# Pairing with a strand and its flanking loops on a rice NAC domain

An exposed protein backbone needs hydrogen-bond partners in precise positions, while hydrophobic side chains need cover from water. This site on the NAC domain of rice NAC domain-containing protein 26 poses both problems at once, with an aromatic strand lying among loops and a helix of mixed polarity. The binder facing it is an 80-residue miniprotein. All structures and outcomes here are computed, and none comes from a binding measurement.

Target sequence: LPPGFRFHPTDEEIITFYLAPKVVDSRGFCVAAIGEVDLNKCEPWDLPGKAKMNGEKEWYFYCQKDRKYPTGMRTNRATEAGYWKATGKDKEIFRNHHMLIGMKKTLVFYKGRAPKGDKTNWVMHEYRLADASPPQPPPPPSSAEPPRQDDWAVCRIFHK

Starting binder: GEFSQKEARRAAIELKLFLKHFHFSPPYQKLYREIKRFVKYMERLLKRGPLTKKEKKELKRVYERHLRRLKKAQKEALAQ

This is the structural model for those sequences.
Amino acid sequence: LPPGFRFHPTDEEIITFYLAPKVVDSRGFCVAAIGEVDLNKCEPWDLPGKAKMNGEKEWYFYCQKDRKYPTGMRTNRATEAGYWKATGKDKEIFRNHHMLIGMKKTLVFYKGRAPKGDKTNWVMHEYRLADASPPQPPPPPSSAEPPRQDDWAVCRIFHK
Amino acid sequence: GEFSQKEARRAAIELKLFLKHFHFSPPYQKLYREIKRFVKYMERLLKRGPLTKKEKKELKRVYERHLRRLKKAQKEALAQ
């Protein structure tokens, strides 16, 4: 094995151990390896310096989706220097080869303004839970806690 | 401060995940073993039942010390 100190989970492990617990208890679930980031406020080349305890060539973050544009509008993924654009089909992630537990979306960063930006070698894999459970009912109006509508993803970012 | 019961369970899970998903090269193997021993100690206490107030304080202090050591190790490894 190469020398050093490396964080290297599989796609299944990302869903099972890092994403699912964050969605269930977003305020209480905290891990040293993965910090939160606002992808609209960070350029991809600045993200390695913001990662907590990730690998040398790939960096992991928790991100929340904007509720007003959940369908992946390109402007929801914009930064000051460019934008992330989805590419290819989402990939299914299975536990034990048969239980669908999550999805992986691939995005590529483009410099400049959509749609005429220049393609870069910055790639993001966005991990989300599979939509297997029925929607939970809203909590009673007298509940002290706000409604559960956490829309967390894990984003793995790398430079090809 | 001090851990709640829930926070202690989460910390044990977090450190187990760290040991599972991080590779510790030979200079860091002593740190790996120390954290593994601490995780086992936490799991033993949590299986026994509710933590005492003294244990909640002790576990949080030791946990924070190990997190500082892990962050230092990562900085050293990346700086080469």
């Amino acid at each position: 094995l190469p020398p050093g100190f490396r964080f290297h989970p599989t796609d299944e492990e990302i869903i099972t151990f890092y994403l699912a617990p964050k969605v269930v208890d977003s305020r209480g679930f905290c891990v040293a390896a993965i910090g939160e980031v606002d992808l609209n406020k960070c350029e991809p080349w600045d993200l390695p310096g913001k990662a907590k305890m990730n690998g040398e060539k790939e960096w992991y973050f928790y991100c929340q989706k904007d509720r007003k544009y959940p369908t992946g509008m390109r402007t929801n993924r914009a930064t000051e220097a460019g934008y992330w654009k989805a590419t290819g089909k989402d990939k299914e992630i299975f536990r034990n080869h048969h239980m669908l537990i999550g999805m992986k979306k691939t995005l590529v960063f483009y410099k400049g303004r959509a749609p005429k930006g220049d393609k870069t070698n910055w790639v993001m894999h966005e991990y989300r839970l599979a939509d297997a459970s029925p929607p939970q009912p809203p909590p009673p109006p007298s509940s002290a806690e706000p409604p559960r509508q956490d829309d967390w993803a894990v984003c793995r970012i790398f430079h090809k | 401060g001090e851990f709640s019961q829930k926070e202690a369970r989460r910390a044990a899970i977090e450190l187990k995940l760290f040991l599972k998903h991080f590779h510790f090269s030979p200079p860091y193997q002593k740190l790996y073993r120390e954290i593994k021993r601490f995780v086992k100690y936490m799991e033993r206490l949590l299986k026994r039942g509710p933590l005492t107030k003294k244990e909640k304080k002790e576990l949080k202090r030791v946990y924070e010390r190990h997190l500082r050591r892990l962050k230092k190790a990562q900085k050293e490894a990346l700086a080469q």

Each design is made from the best one so far, the incumbent, and compared with it. Edits are always to the binder, and residues on the other side are marked as the target's.

## The first helix and the adjoining strand

What does Lys6Glu/Glu14Asp/Ala79Ser do to the starting binder?

Prediction: The modelled interface improves, and this design becomes the incumbent. Position 6 gives up its salt bridge to target Asp25. The shorter Asp14 still lies against target Val31 and Ala32 and hydrogen-bonds to the latter's backbone, while position 79 stays out of contact. These contacts do not explain the gain, and no single edit can take the credit.

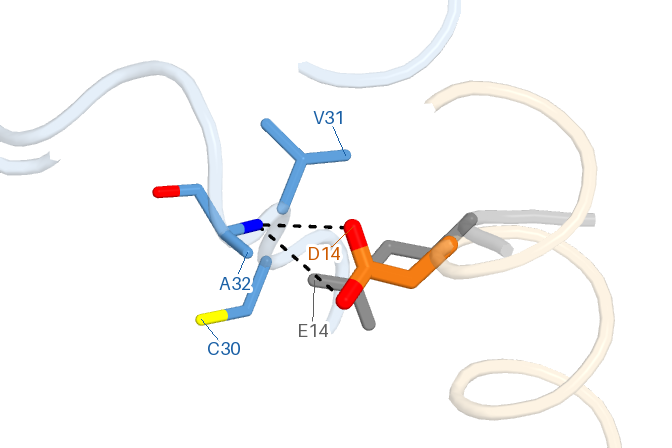
Glu14Asp beside target Cys30, Val31 and Ala32, with the old side chain gray, the new one orange and target residues blue. Dashes in these pictures mark polar contacts in a single prediction; some don't hold up in repeat predictions, and the text doesn't count them.

How does His23Ser/Ser25His/Leu67Trp fare?

Prediction: It ranks worse and is set aside. In the incumbent, His23 on the strand and Ser25 just beyond it pair with the backbone of target Arg6 and Gly4, and Leu67 on the third helix grazes target Ala32. The edited binder cannot be placed reliably, so the cause remains open.

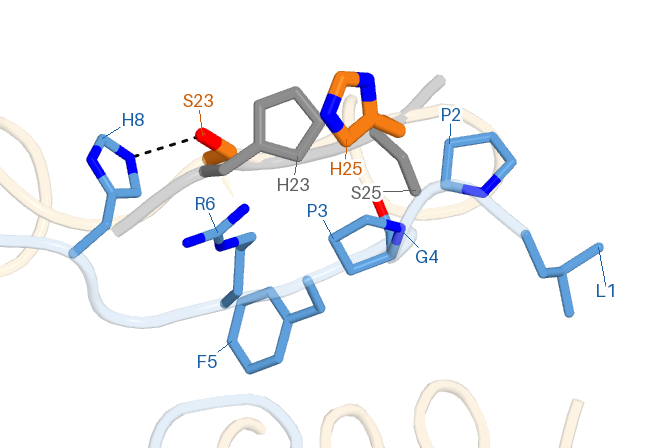
His23Ser/Ser25His along target Leu1 through Arg6, and His8.

What happens with Arg10Tyr, on the first helix?

Prediction: The edit is beneficial and is carried forward. Arginine forms a salt bridge with target Asp25 and contacts target Gly28. Tyrosine keeps both partners, now hydrogen-bonding to the aspartate, and adds target Phe29. A ring with a polar tip may suit this partly hydrophobic loop better than a flexible cation.

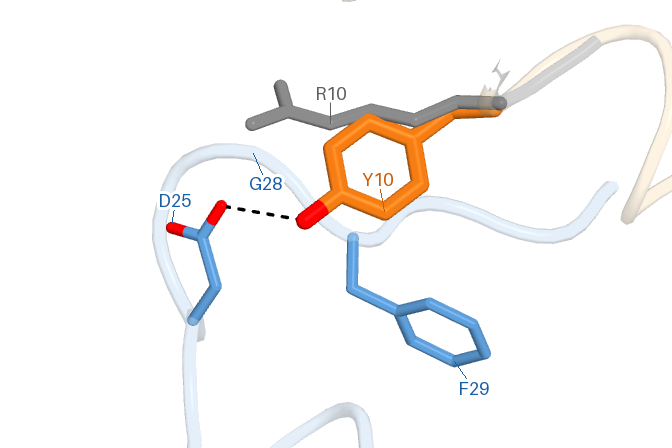
Arg10Tyr with target Asp25, Gly28 and Phe29.

One helical turn along, what is the effect of Asp14Gln?

Prediction: The design ranks far worse, so Asp14 stays. Its contacts with target Val31 and Ala32 give way to a complex with no dependable arrangement. Glutamate, about the size of glutamine, makes those contacts too, which suggests that the carboxylate matters more than length, perhaps as an acceptor for the target backbone.

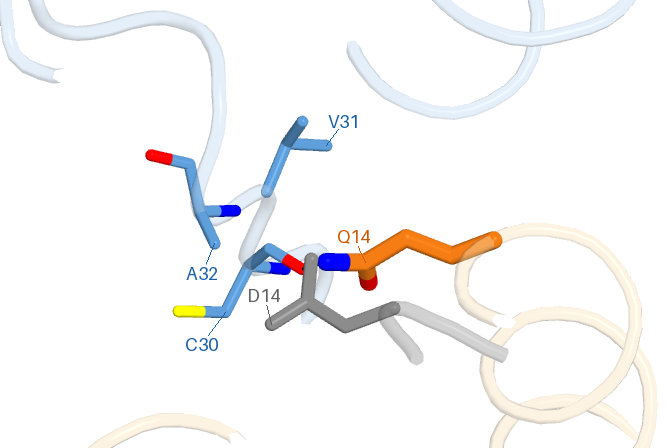
Asp14Gln next to target Cys30, Val31 and Ala32.

How does the strand respond to Phe22Ile?

Prediction: The modelled interface deteriorates sharply, and Phe22 is retained. Its ring spans target Phe5, Arg6 and Phe7 and reaches target Ala33 and Met53 in two separate loops. Isoleucine keeps the strand contacts but misses both loops, probably because it is too short to tie these surfaces together.

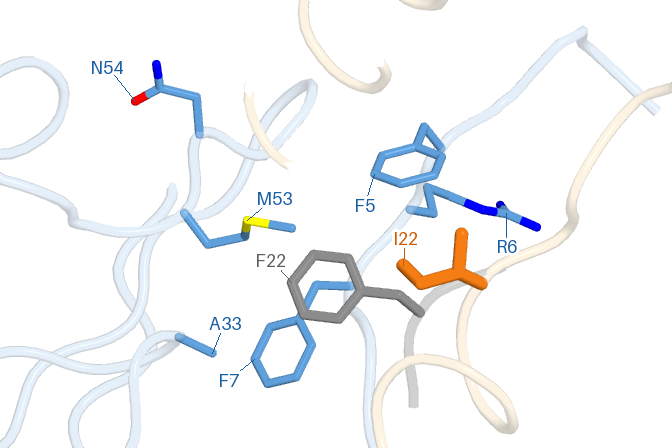
Phe22Ile among target Phe5, Arg6, Phe7, Ala33 and Met53.

What comes of trimming two side chains with Ser25Gly/Leu78Ala?

Prediction: The design ranks better and takes over as incumbent. Gly25 loses serine's side-chain contacts but preserves the backbone pairing with target Gly4, and Ala78 no longer reaches target Glu56. Nearby, binder His23 settles against target Pro2 and Gly4, and binder Pro26 meets target Leu1. Glycine's flexibility may help the loop fit, though the two edits are not tested separately.

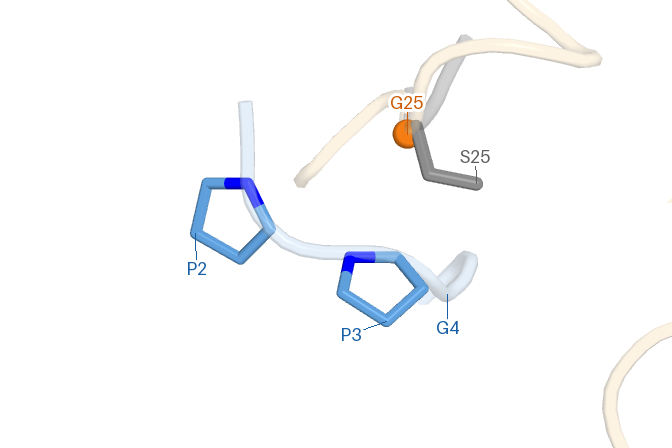
Ser25Gly beside target Pro2, Pro3 and Gly4.

## Around target Phe5 and Met53

What if Phe18Arg places a charge on the first helix?

Prediction: It is strongly deleterious and is dropped. Phe18 rests against target Ala32 and Met53, whereas the arginine design finds no reliable binding position. A long, charged side chain is probably hard to accommodate between these nonpolar neighbours.

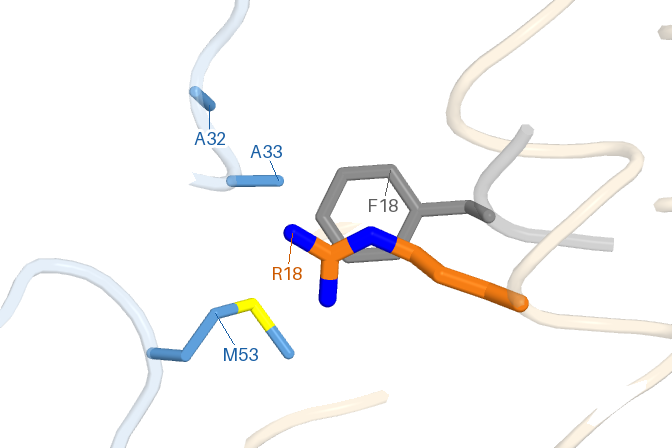
Phe18Arg facing target Ala32, Ala33 and Met53.

On the third helix, how does Leu70Tyr compare?

Prediction: It ranks far below the incumbent, which keeps its leucine. Leu70 makes a hydrophobic contact with target Phe5, and with tyrosine the placement of the binder becomes uncertain. The space may not suit a larger, more rigid side chain ending in a hydroxyl.

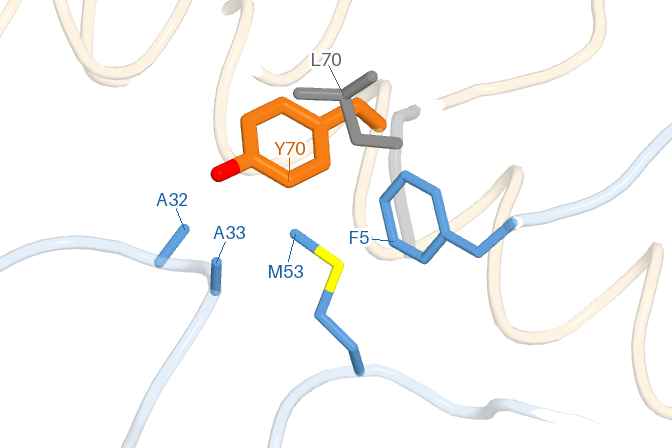
Leu70Tyr with target Phe5, Ala32, Ala33 and Met53.

What does a larger ring on the strand, Phe24Trp, do?

Prediction: The modelled interaction gets slightly stronger, and Trp24 is kept. Both rings lean on target Phe5, and no new partner appears. The broader indole may simply cover that side chain a little better.

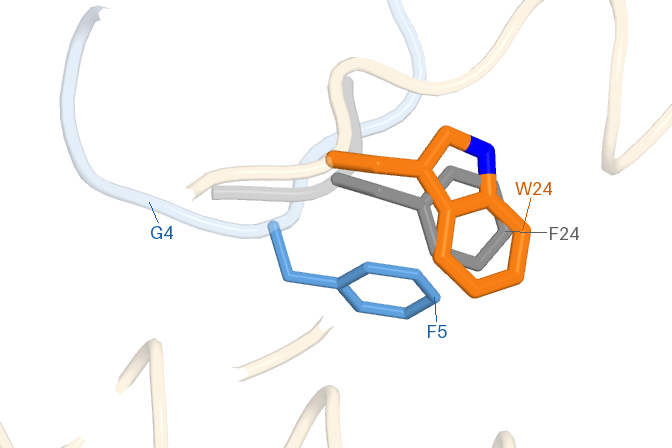
Phe24Trp near target Gly4 and Phe5.

Where does His23Glu/Gln74Ser rank?

Prediction: It ranks better, and both edits go forward. Glu23 keeps the backbone pairing with target Arg6 and adds a salt bridge to it, giving up histidine's hydrogen bonds to target Pro2 and Pro3. On the third helix, Ser74 still touches target Phe5 and Met53 and bonds to the backbone of target Asn54, though no longer to that of Met53. The charge pair is a plausible contributor, but its share is not isolated.

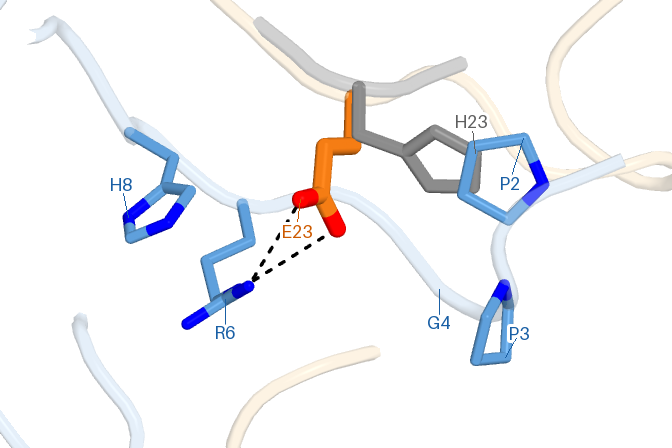
His23Glu with target Pro2, Pro3, Gly4, Arg6 and His8.

How does tyrosine at position 70 behave as part of Leu70Tyr/Ala77Leu?

Prediction: The modelled interface deteriorates greatly, and neither edit is kept. Tyr70 reaches beyond target Phe5 to Ala32 and Met53 and hydrogen-bonds to the target backbone at Ala32 and Ala33. Leu77 stays on target Phe5 while trading target Gly4 for Pro3. Meanwhile binder Phe18 loses target Ala32, Ala33 and Met53, so the tyrosine may be crowding its neighbour. New contacts at an edited position need not make a better interface.

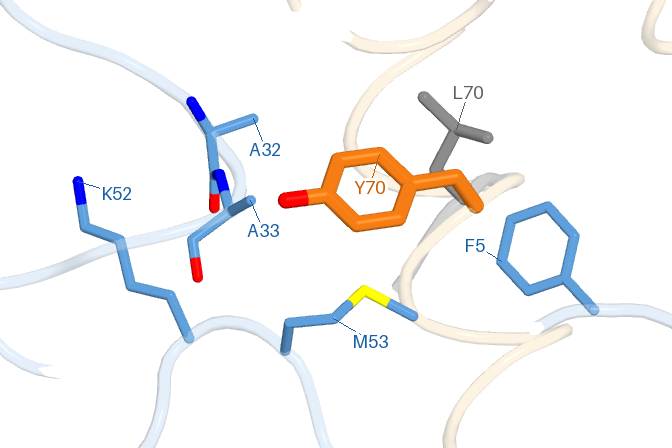
Leu70Tyr among target Phe5, Ala32, Ala33, Lys52 and Met53.

What follows when Phe18Thr removes that neighbouring ring?

Prediction: The modelled interface improves, making this the incumbent. Thr18 only brushes target Ala32, where phenylalanine also meets target Ala33 and Met53. Other binder residues gain contacts, however: Asp14 with target Ala32, Leu70 with target Met53, and Tyr10 with target Asp25. A small, uncharged residue here seems to let both helices sit closer to the target.

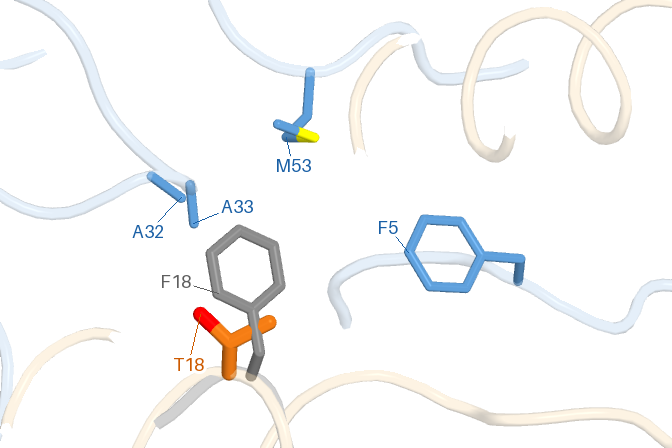
Phe18Thr with target Phe5, Ala32, Ala33 and Met53.

## Along the third helix

What is the result of Ser74Met/Lys75Tyr?

Prediction: The modelled interaction gets weaker, and the incumbent stands. Met74 extends to target Gly55 but lacks serine's hydrogen bond to the backbone of target Asn54, a residue that Tyr75 touches more faintly than lysine does. Further away, binder His21 loses its backbone bond to target His8, and binder Phe22 loses target Met53. The combined bulk may shift the binder in its seat.

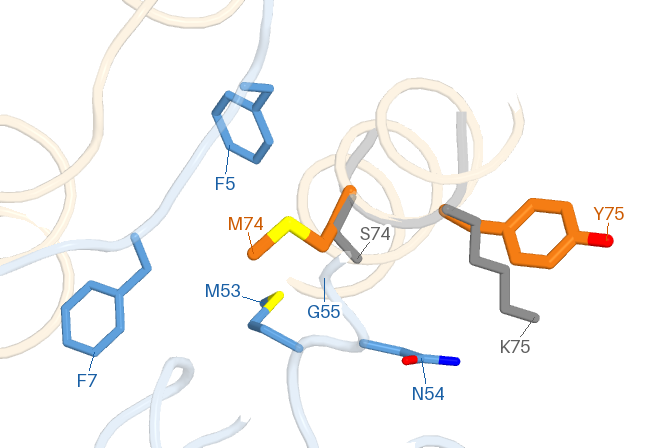
Ser74Met/Lys75Tyr near target Phe5, Phe7, Met53, Asn54 and Gly55.

Does Lys71Tyr change the ranking?

Prediction: It is essentially neutral, and Lys71 remains. Lysine hydrogen-bonds to target Asn54 and to the backbone of target Ala51 and Lys52. Tyrosine instead lies against target Ala32, Lys52 and Met53. Evidently the model does not depend on those particular hydrogen bonds.

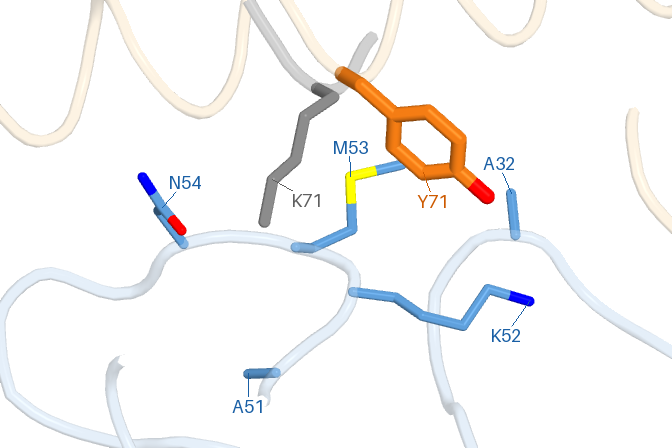
Lys71Tyr with target Ala32 and Ala51 through Asn54.

What about Ala73Tyr, further round the helix?

Prediction: The ranking hardly moves, so the edit is not adopted. Either side chain contacts target Phe5. With tyrosine, binder Ala77 loses its own contact with that ring, while the first helix picks up target Pro140 and Pro141. Position 73 appears to have room for bulk without profiting from it.

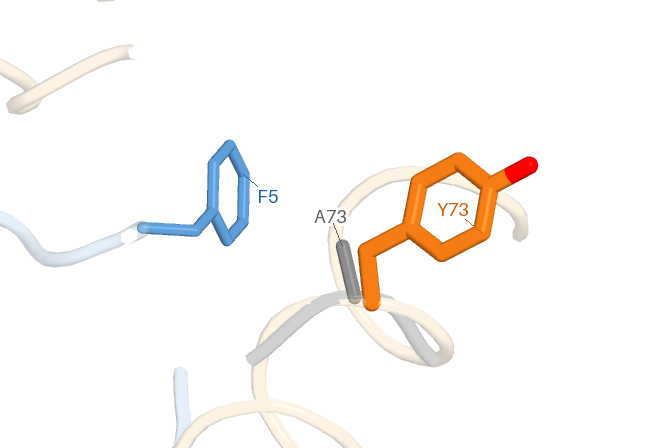
Ala73Tyr beside target Phe5.

How does a charge reversal, Lys71Asp, play out?

Prediction: It ranks about level with the incumbent, which is retained. Aspartate forfeits lysine's hydrogen bonds and only skims target Lys52 and Met53. With basic, aromatic and acidic residues performing alike, position 71 probably contributes little.

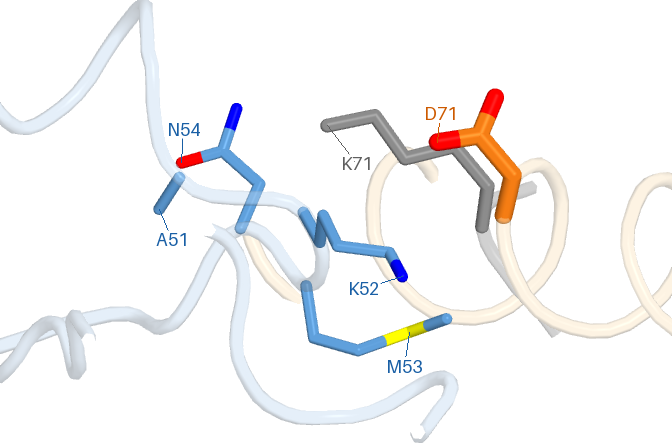
Lys71Asp facing target Ala51, Lys52, Met53 and Asn54.

## Across the helices and the strand

What does Thr18His/Arg65Lys/Lys75Arg do?

Prediction: The combination is strongly deleterious and is discarded. His18 contacts target Ala32 and Met53, filling space that threonine leaves open. Position 65 remains off the interface, and Arg75 loses lysine's contact with target Asn54. A bulky polar residue at 18 is a reasonable suspect given the arginine result there, but the other edits cannot be excluded.

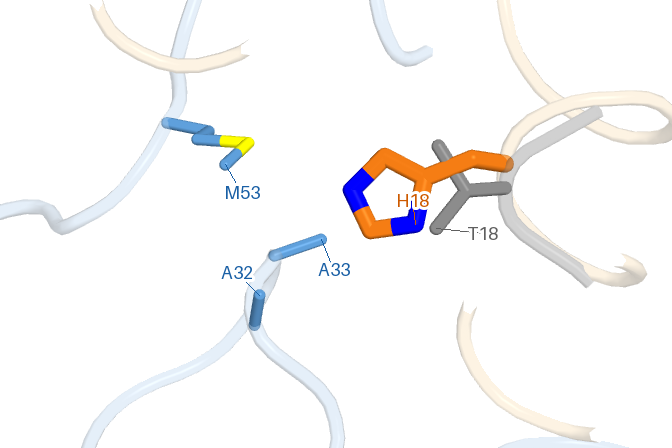
Thr18His with target Ala32, Ala33 and Met53.

How do the conservative swaps Glu23Asp/Trp24Phe/Ser74Asn add up?

Prediction: The design ranks worse, leaving the incumbent in place. Asp23 keeps the salt bridge and backbone bond to target Arg6 but no longer lies along it. Phe24 still meets target Phe5, although it reverses an earlier slight gain. Asn74 preserves most of serine's contacts but fits less closely against target Asn54, and binder Leu70 loses target Met53. Several small costs may be accumulating.

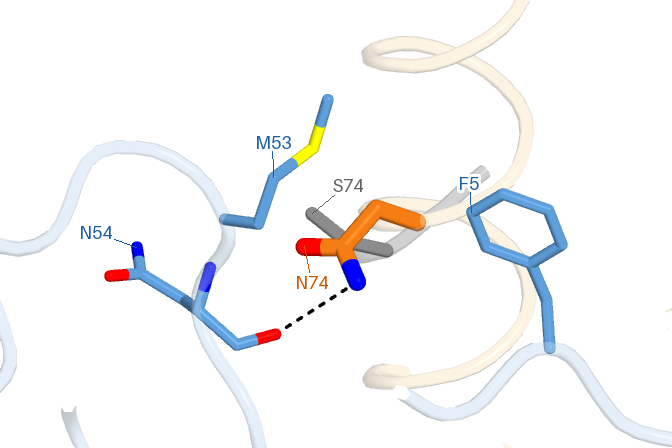
Ser74Asn beside target Phe5, Met53 and Asn54.

What is the effect of Tyr10Asn/Glu23His?

Prediction: The pair is about neutral and is not carried forward. Asn10 stays against target Phe29 and replaces the bond to target Asp25 with bonds to the backbone of target Gly28 and Cys30. His23 exchanges the salt bridge for hydrogen bonds to target Pro2 and Pro3, keeping its backbone pairing with target Arg6. Each position may have alternative solutions, or the two effects may cancel.

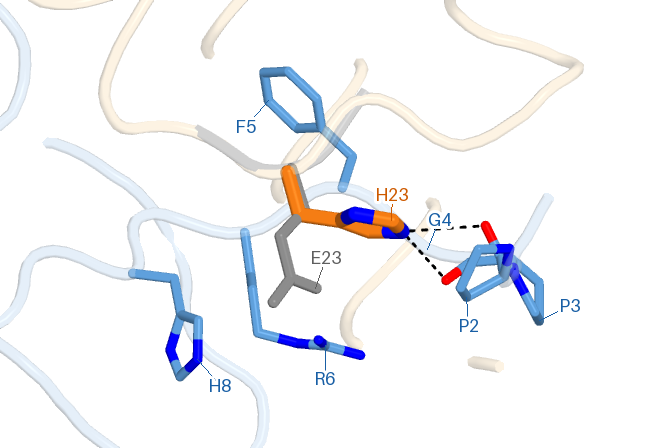
Glu23His along target Pro2 through Arg6, and His8.

## The interface as a whole

The best design is the incumbent established by Phe18Thr, and it ranks far better than the start. It carries Lys6Glu/Arg10Tyr/Glu14Asp/Phe18Thr/His23Glu/Phe24Trp/Ser25Gly/Gln74Ser/Leu78Ala/Ala79Ser.

Final binder: GEFSQEEARYAAIDLKLTLKHFEWGPPYQKLYREIKRFVKYMERLLKRGPLTKKEKKELKRVYERHLRRLKKASKEAASQ

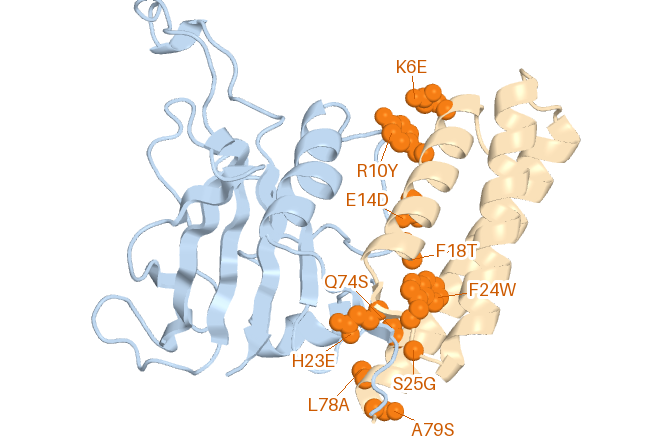
The final complex, with the target pale blue, the binder pale orange and side chains that differ from the start as orange spheres.

The predictions favor a binder that pairs its backbone with target Gly4, Arg6 and His8, here through binder Gly25, Glu23 and His21, and surrounds that pairing with well-fitted side chains. Phenylalanine at 22 links the target's strand to its loops, while leucine at 70 and an aromatic at 24, with a slight preference for tryptophan, cover target Phe5. Binder Leu17 and His21 meet target Phe17 and Tyr18, though neither position is varied.

On the first helix, the favored pattern is tyrosine over arginine at 10, a carboxylate at 14 and a small, uncharged residue at 18. Glutamate at 23, glycine at 25 and serine at 74 belong to the best design, but their support comes only from combined edits. Positions 71 and 73 tolerate the substitutions tried.

The predictions argue against glutamine at 14, arginine and possibly histidine at 18, isoleucine at 22, tyrosine at 70, and added bulk at 74 and 75 together. Around target Ala32 and Met53, they favor keeping the reach of binder Phe22 while leaving the helices room to settle.